An antibody against ribosomal protein eL31

The binder covered a patch of beta strands on large ribosomal subunit protein eL31 from Pyrobaculum calidifontis, together with both ends of the chain and part of a helix. It was an antibody Fv, and each variant was compared with the parent, the best design so far. All structures and outcomes here were computed from models of the interface, not measured.

Target sequence: MSEEKKVVLTREYVINLRRTREVSRTKRAKYAVGLIRRFVARHLKVEPKAVKLGQALNEALWARSIEKPPRRVHVVVEKLDDGTVRVELKQ

Starting design: VH: QITLKESGPTLVKPTQTLTLTCTFSGFSSSSSRKAFSWIRQPPGKALEWLASINQNGISFNNPSLKSRLTVTKDTSKNQVVLTMTNMDPVDTATYYCARALSNSLINQTFEVWGQGTLVTVSS VL: DIQMTQSPSSLSTSVGDRVTITCRASQGISKYLAWYQQKPGKAPKLLIYAANKLLSGVASRFSGSGSGTDFTFTISSLQPEDVATYFCQQSLRRPFTFGQGTKLEIK

Computed backbone of the complex, before any changes:
């Protein structure tokens, strides 16, 4: 369980998702996931595949529809000692 | 073994600001690197998580109370401080300081608890 | 918010009996579920984390199971010192929420 692993870095970000409007409506939520993953990977200097979005964040991105992700999200990001990075909605 | 102790006033008047201090001590310096939380229990009712803070001073408040709560940490004094504004009789509860199993703010289970302090809010 | 609902609210049984308490989450929480024991006038004591992992130093008669939304806490053979209120808590995400508790008594 991730509760047993050491967090080596914690950050908060507000990530602008307005660029999801640059893609077709049916792809916006998936594009938002990609924006978040790339943003976090760049700021934490990790591979994008190491970034895992939490359940609350995923629900927020898909809550209205695939076409209407929020314009921005406030997240907490934790890098674990095994190199994985977790991203979760701050709420 | 880490030990947590809550200190502060036990009687507060409505509208006043409550300040509680959690002092932690233990046999391992690694204890201060875990997340700490404030949790309260009104008499006869369920526990309510109030706020958490990690070793870097990053904190999160319960959204239902967020504007009323401030949590800070003084690592030089091994203290975590809760400030709660605009107290009301419904805030009467036993207030606990707790240490989480890890330093994560995303997932928390509360491993070590202080003895608690009853705070009564009454005219 | 994730609401935690416990059943039963109280339970009276005999020493040596098997005790079962259930906890239901309003949303899936995987195995992010903890169980606590609280005696009158005392702070909660963590018994089980991650649904089924017994904390070091906790008696082996205590166990937990479940995943998703439905969780079970079991005392295999009730002892006199187990008289307490038992709470579940979801540890998945903020705000971390607790069940109302199950008060366990001996007949």
């Amino acid at each position: 369980m991730s509760e047993e692993k050491k967090v080596v870095l914690t950050r908060e970000y507000v990530i602008n998702l307005r660029r999801t409007r640059e893609v077709s409506r049916t792809k916006r939520a998936k594009y938002a996931v990609g924006l978040i993953r790339r943003f976090v990977a760049r700021h934490l200097k990790v591979e994008p595949k190491a970034v895992k979005l939490g359940q609350a964040l995923n629900e927020a991105l898909w809550a209205r529809s695939i076409e209407k992700p929020p314009r921005r999200v406030h997240v907490v990001v934790e890098k674990l000692d095994d190199g994985t990075v977790r991203v979760e909605l701050k709420q | 073994q880490i030990t947590l102790k809550e200190s502060g006033p036990t009687l507060v008047k409505p509208t006043q600001t409550l300040t509680l201090t959690c002092t932690f001590s233990g046999f391992s310096s690694s204890s201060s690197r875990k997340a700490f939380s404030w949790i309260r229990q009104p008499p006869g009712k369920a526990l309510e998580w109030l706020a958490s803070i990690n070793q870097n001073g990053i904190s999160f408040n319960n959204p239902s109370l967020k504007s009323r709560l401030t949590v800070t940490k003084d690592t030089s004094k091994n203290q975590v401080v809760l400030t709660m504004t605009n107290m009301d009789p419904v805030d009467t509860a036993t207030y606990y300081c707790a240490r989480a199993l890890s330093n994560s703010l995303i997932n928390q289970t509360f491993e070590v608890w202080g003895q608690g302090t009853l705070v009564t809010v009454s005219s | 918010d994730i609401q935690m609902t416990q059943s039963p609210s109280s339970l009276s049984t005999s020493v040596g009996d098997r005790v079962t308490i259930t906890c239901r989450a309003s949303q899936g929480i995987s195995k992010y579920l903890a169980w606590y024991q609280q005696k009158p006038g005392k702070a909660p004591k963590l018994l089980i984390y991650a649904a089924n992992k017994l904390l070091s130093g906790v008696a082996s008669r205590f166990s937990g199971s479940g995943s998703g939304t439905d969780f079970t806490f079991t005392i295999s053979s009730l002892q006199p010192e187990d008289v307490a209120t038992y709470f579940c808590q979801q540890s998945l995400r903020r705000p971390f929420t607790f069940g109302q508790g199950t008060k366990l008594e001996i007949k």

Numbering runs sequentially along each chain, and residues not marked heavy or light belong to the target. At the start, heavy CDR-H3 met strand residues Val76, Glu78, Arg86 and Glu88, heavy CDR-H2 lay alongside, and the light chain reached the N-terminus and Gln55.

Heavy serine 102 to arginine, isoleucine 106 to phenylalanine and asparagine 107 to serine appeared to improve predicted binding. Within CDR-H3, heavy Arg102 reached Glu4, a plausible charge match, while heavy Phe106 kept the strand packing. Hydrogen bonds to Glu78 and Arg86 were lost. No substitution could be credited alone, and all three entered the parent.

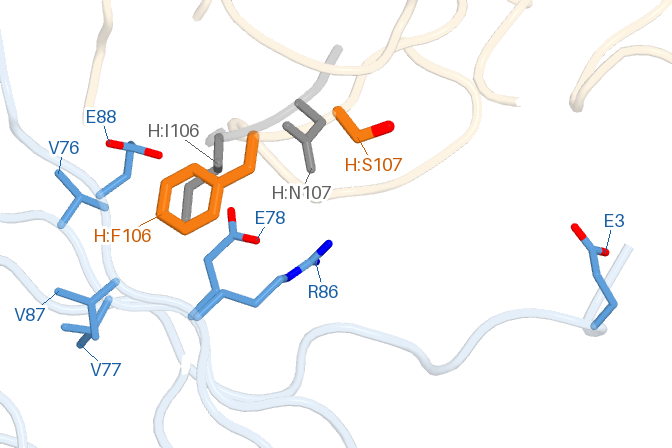
Heavy isoleucine 106 to phenylalanine and asparagine 107 to serine, old side chains gray and new orange, with target Val76, Glu78 and Arg86 in blue. Only one of the repeated predictions is pictured each time, with dashes for its possible hydrogen bonds; the text counts only contacts that most of the models share.

Heavy serine 59 to glutamate, heavy phenylalanine 106 to glutamate and light tyrosine 49 to lysine were flagged for a large predicted affinity loss. No reliable pose emerged, but replacing a ring with an acid between Glu78 and Glu88 may have caused repulsion.

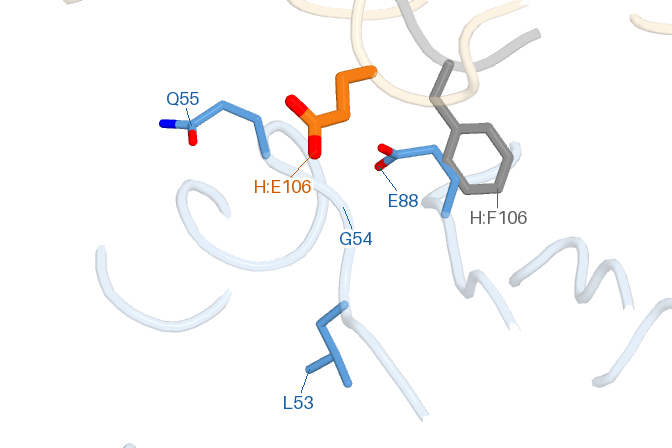
Heavy phenylalanine 106 to glutamate near Gln55 and Glu88, with the parent overlaid on the new pose.

Heavy isoleucine 58 to histidine, serine 59 to alanine and asparagine 103 to isoleucine seemed to diminish modelled affinity sharply. The original residues had touched Thr10, Arg11 and Val76 and hydrogen-bonded to Lys90 and Val7. The new pose was too uncertain to interpret.

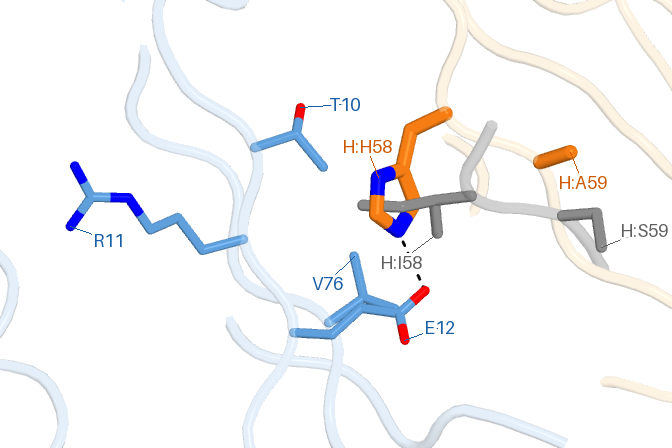
Heavy isoleucine 58 to histidine and serine 59 to alanine, with Thr10, Arg11 and Val76.

Carrying light tyrosine 32 to aspartate, tyrosine 49 to histidine and arginine 93 to asparagine, the binder was expected to attach about as firmly. The tyrosines had only grazed the parent's target, so perhaps little was at stake there. A hydrogen bond to Gln55 disappeared and the pose shifted. The parent stayed.

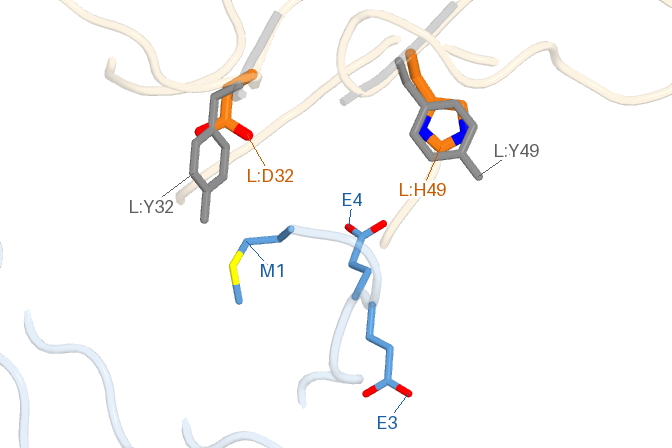
Light tyrosine 32 to aspartate and tyrosine 49 to histidine, with Met1, Glu3 and Glu4.

The variant with heavy isoleucine 58 to histidine, arginine 102 to lysine and leucine 105 to arginine showed a large computed loss in affinity. It could not be placed reliably. Heavy His58 had now featured in two such losses, hinting that the patch around Thr10 and Val76 preferred isoleucine.

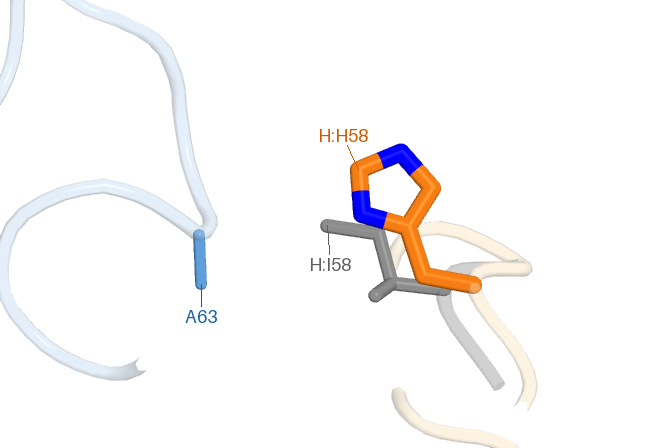
Heavy isoleucine 58 to histidine near Ala63, with the parent overlaid on the new pose.

Heavy phenylalanine 106 to isoleucine, alone, appeared to impair predicted binding. Its backbone regained the hydrogen bond to Glu78, but the smaller side chain no longer rested against Val76, which may have mattered more.

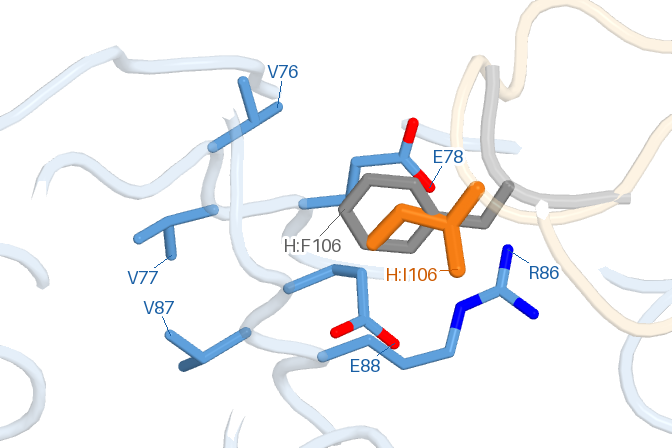
Heavy phenylalanine 106 to isoleucine, with Val76, Glu78, Arg86 and Glu88.

For heavy arginine 102 to asparagine, heavy phenylalanine 106 to lysine and light tyrosine 49 to asparagine, the prediction flagged a large affinity loss. Heavy Lys106 formed a salt bridge with Glu88, but left Val76 and sat near the like-charged Arg86. Those costs possibly outweighed the asparagines' new hydrogen bonds to Ser2 and Glu3.

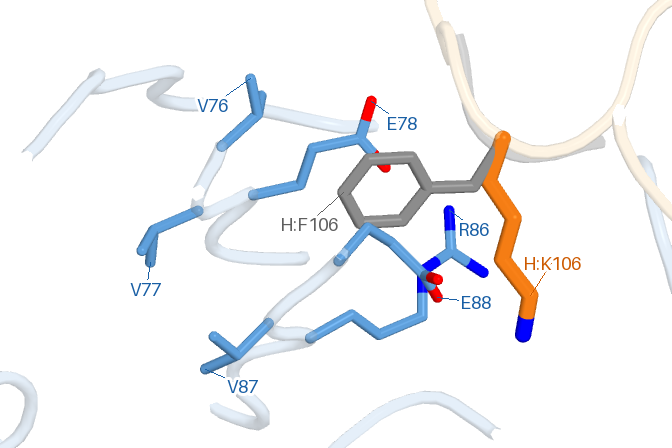
Heavy phenylalanine 106 to lysine, with Val76, Arg86 and Glu88.

Heavy serine 59 to glutamine seemed to diminish predicted affinity. The serine's backbone had hydrogen-bonded to Lys90, which glutamine only brushed, suggesting that the longer side chain altered how CDR-H2 sat.

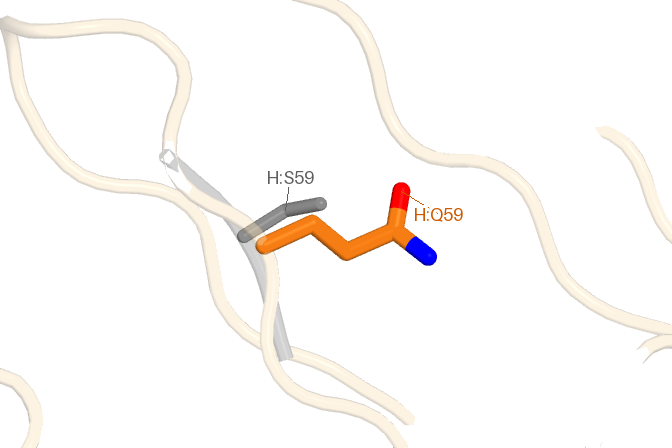
Heavy serine 59 to glutamine, with no target residue close enough to draw.

With heavy arginine 102 to glutamine, heavy leucine 105 to tryptophan and light tyrosine 49 to valine, the binder was expected to attach far less firmly. The changes removed a positive charge beside Glu4 and added bulk near Glu78, but without a dependable pose the cause remained open.

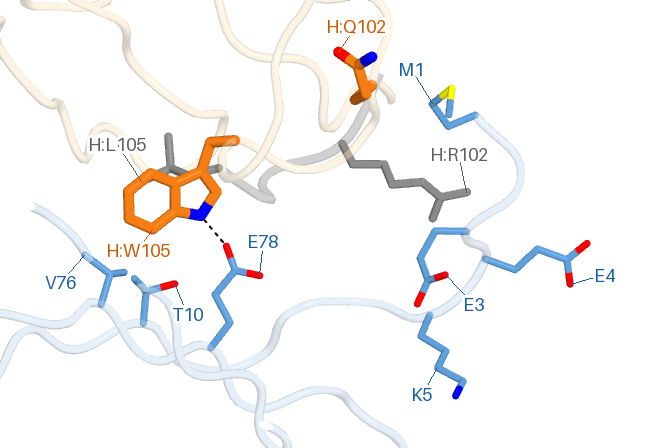
Heavy leucine 105 to tryptophan and arginine 102 to glutamine, with Glu4, Val76 and Glu78.

The variant combining heavy phenylalanine 60 to tryptophan, serine 104 to tryptophan and phenylalanine 106 to glutamate gave a large computed affinity loss. Its pose was uncertain, though tryptophan could hardly have copied the small serine's hydrogen bonds to Glu78 and Arg86.

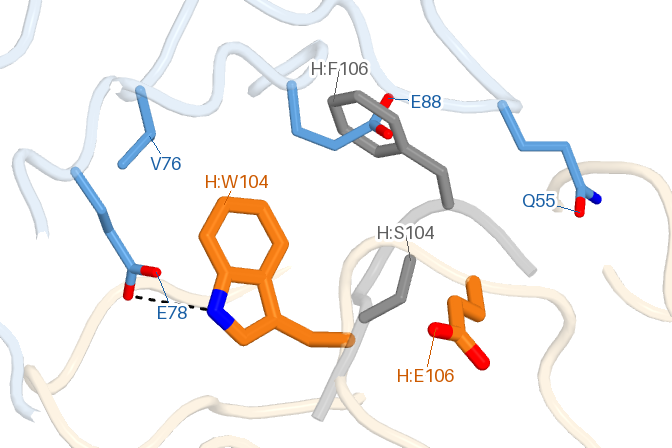
Heavy serine 104 to tryptophan and phenylalanine 106 to glutamate near Glu78 and Glu88, with the parent overlaid on the new pose.

Heavy arginine 33 to serine, heavy phenylalanine 60 to leucine and light arginine 93 to threonine appeared to improve predicted binding. Heavy Leu60 still touched Val76 and Lys90, heavy position 33 had no lasting contact either way, and light Thr93 let go of Gln55. Light Arg94 gained a hydrogen bond to the Lys90 backbone, but the contacts offered no clear explanation. This became the parent.

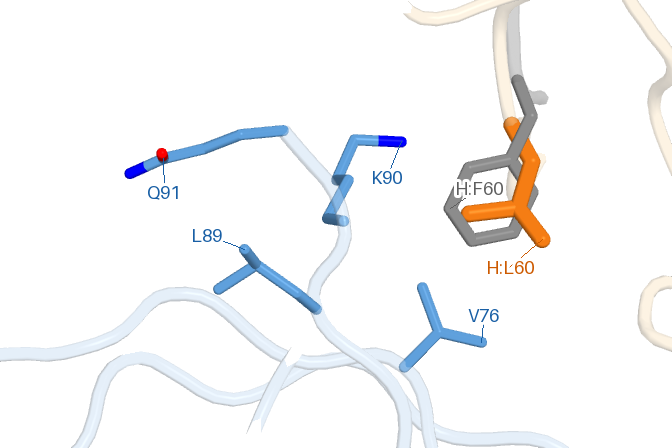
Heavy phenylalanine 60 to leucine, with Val76 and Lys90.

Heavy phenylalanine 106 to isoleucine, made on this parent, was flagged for a predicted affinity gain and carried forward. This time isoleucine kept Val76, added Val87 and made the backbone hydrogen bond to Glu78. The intervening substitutions had apparently changed how well it fitted.

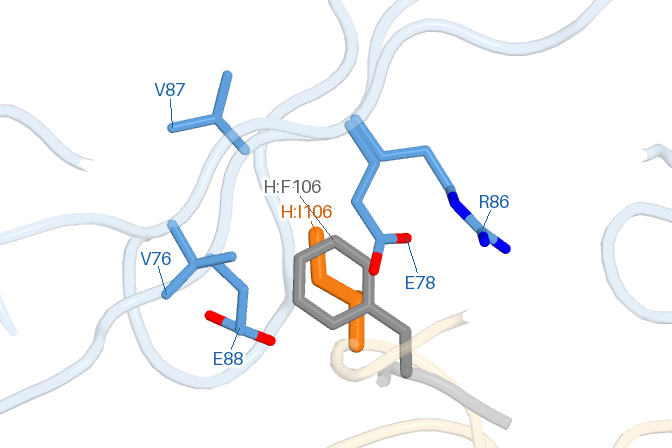
Heavy phenylalanine 106 to isoleucine, with Val76, Glu78 and Val87.

Heavy lysine 34 to leucine seemed to leave modelled affinity intact and was not kept. Neither side chain in this CDR-H1 position made a lasting contact with the target.

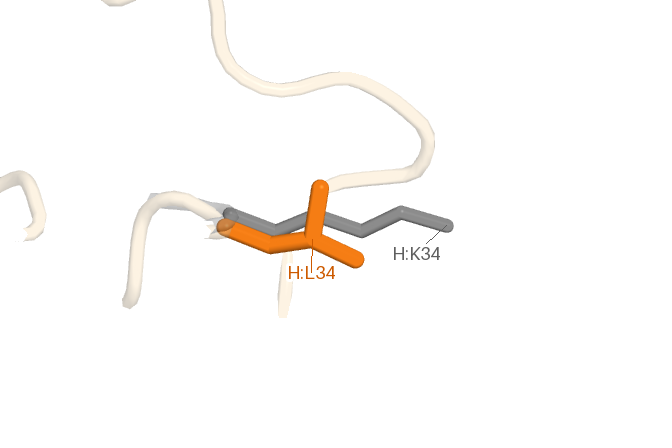
Heavy lysine 34 to leucine, with no target residue close enough to draw.

Carrying heavy leucine 60 to glutamine, heavy glutamine 108 to asparagine and light arginine 94 to valine, the binder was expected to hold about equally well. The pose shifted, and heavy Gln60 hydrogen-bonded to the Leu89 and Gln91 backbones. Light Val94 lost Leu89 and heavy Ile58 lost Thr10 and Arg11, perhaps an even trade. The parent remained.

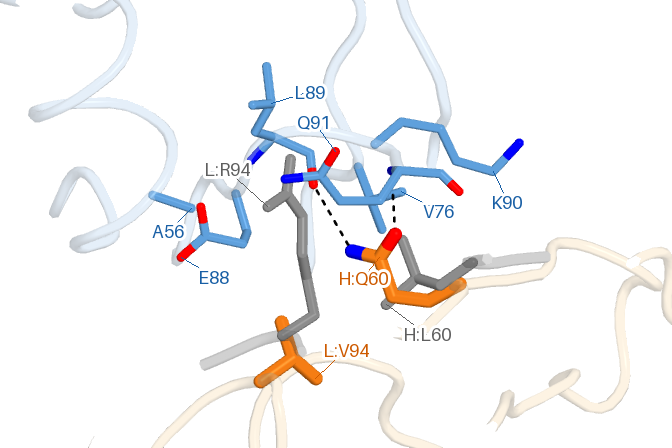
Heavy leucine 60 to glutamine and light arginine 94 to valine, with Leu89, Lys90 and Gln91.

The variant with heavy isoleucine 106 to asparagine, heavy threonine 109 to histidine and light lysine 31 to methionine showed a steep computed loss in affinity. The old residues had contacted the strands, Glu3 and Met1 respectively. No trustworthy pose showed which mattered.

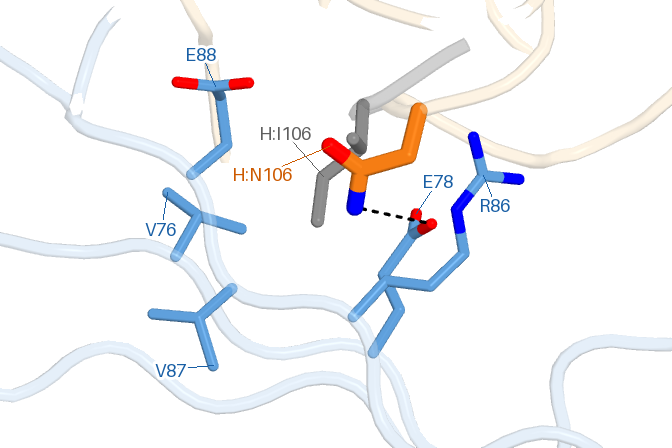
Heavy isoleucine 106 to asparagine, with Val76, Glu78 and Arg86.

Heavy glycine 57 to asparagine, leucine 60 to phenylalanine and isoleucine 106 to phenylalanine appeared to impair predicted binding. Heavy Asn57 found no steady partner. Both rings touched Val76, but hydrogen bonds from heavy position 106 to Glu78 and heavy Thr109 to Glu3 vanished, possibly explaining the decline.

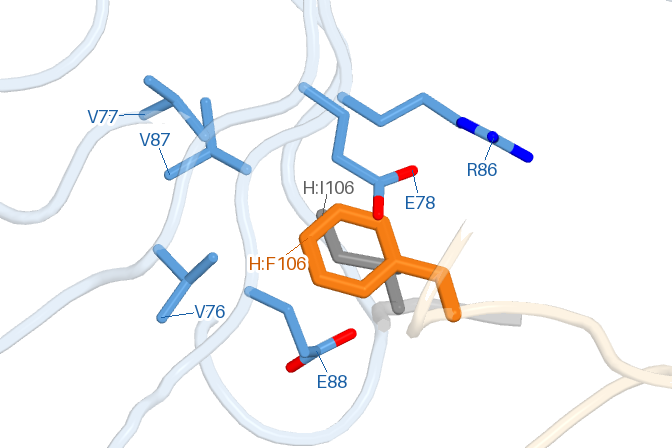
Heavy isoleucine 106 to phenylalanine, with Val76, Glu78 and Val87.

For heavy serine 104 to isoleucine, light glutamine 27 to histidine and light leucine 92 to phenylalanine, the prediction flagged a large affinity loss. Hydrogen bonds to Glu78, Arg86 and Gln55 gave way to packing against Val7 and Gln55, probably a poor exchange on so polar a surface.

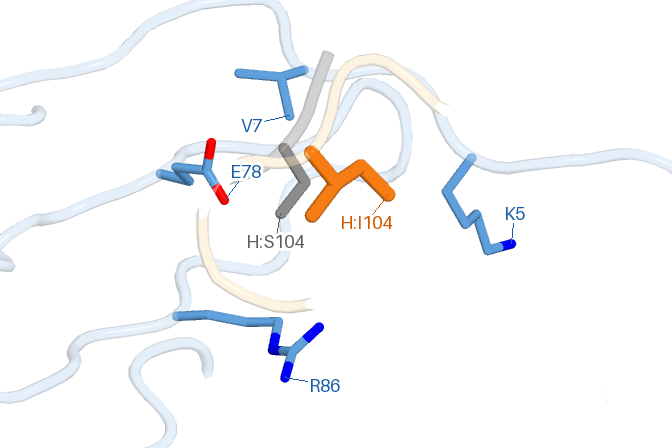
Heavy serine 104 to isoleucine, with Val7, Glu78 and Arg86.

Heavy isoleucine 106 to histidine, heavy serine 107 to aspartate and light tyrosine 32 to threonine seemed to diminish modelled affinity greatly. Histidine still lay against the strands, but the other substitutions gave up hydrogen bonds to Glu3 and Ser2. The added acid may also have suited this acidic neighbourhood poorly.

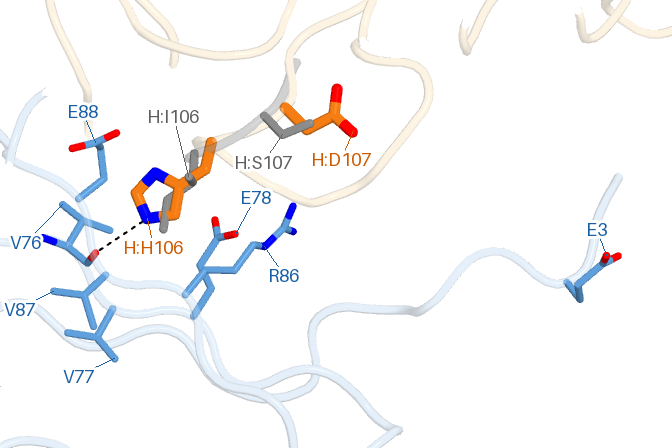
Heavy isoleucine 106 to histidine and serine 107 to aspartate, with Glu3, Val76 and Arg86.

With light lysine 31 to valine, the binder was expected to attach with similar firmness. Valine lost contact with Met1, but light Lys53 took it up, perhaps compensating. The parent was retained.

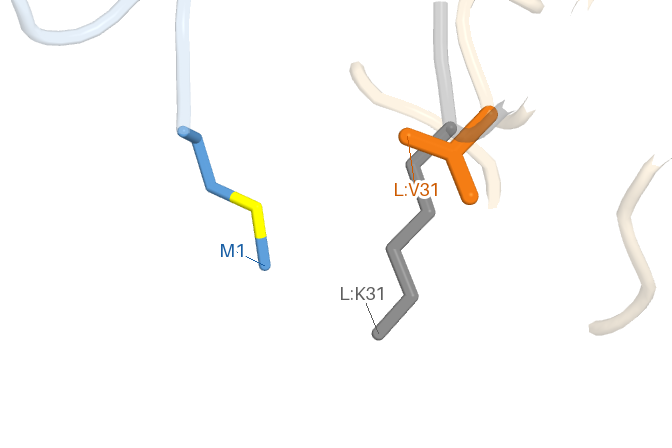
Light lysine 31 to valine, with Met1.

The best design, predicted to bind far better than the start, carried heavy Ser33, Leu60, Arg102 and Ser107 and light Thr93, with heavy position 106 back at isoleucine.

Final design: VH: QITLKESGPTLVKPTQTLTLTCTFSGFSSSSSSKAFSWIRQPPGKALEWLASINQNGISLNNPSLKSRLTVTKDTSKNQVVLTMTNMDPVDTATYYCARALRNSLISQTFEVWGQGTLVTVSS VL: DIQMTQSPSSLSTSVGDRVTITCRASQGISKYLAWYQQKPGKAPKLLIYAANKLLSGVASRFSGSGSGTDFTFTISSLQPEDVATYFCQQSLTRPFTFGQGTKLEIK

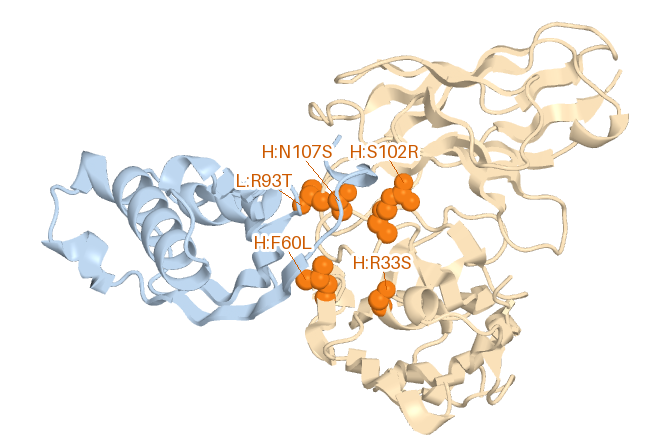
The final complex, target pale blue and binder pale orange, with side chains that differ from the start as orange spheres.

The predictions favored a hydrophobic side chain at heavy position 106, reaching Val76 and lying across Glu78, Arg86 and Glu88. Whether isoleucine or phenylalanine did better depended on the surrounding sequence. Beside it, the best design used a small hydroxyl, heavy Ser104, to hydrogen-bond to Glu78 and Arg86. Hydrophobic heavy Ile58 covered Thr10 and Arg11, while heavy Ser59 and Leu60 met Lys90. Positive and hydroxyl-bearing residues held the acidic N-terminus: heavy Arg102, Ser107 and Thr109, and light Tyr32, Lys53 and Ser91.

The predictions disfavored glutamine at heavy position 59. They also argued against charged or polar residues at heavy 106, bulky hydrophobic ones at heavy 104 and histidine at heavy 58, although those were only tested alongside other substitutions.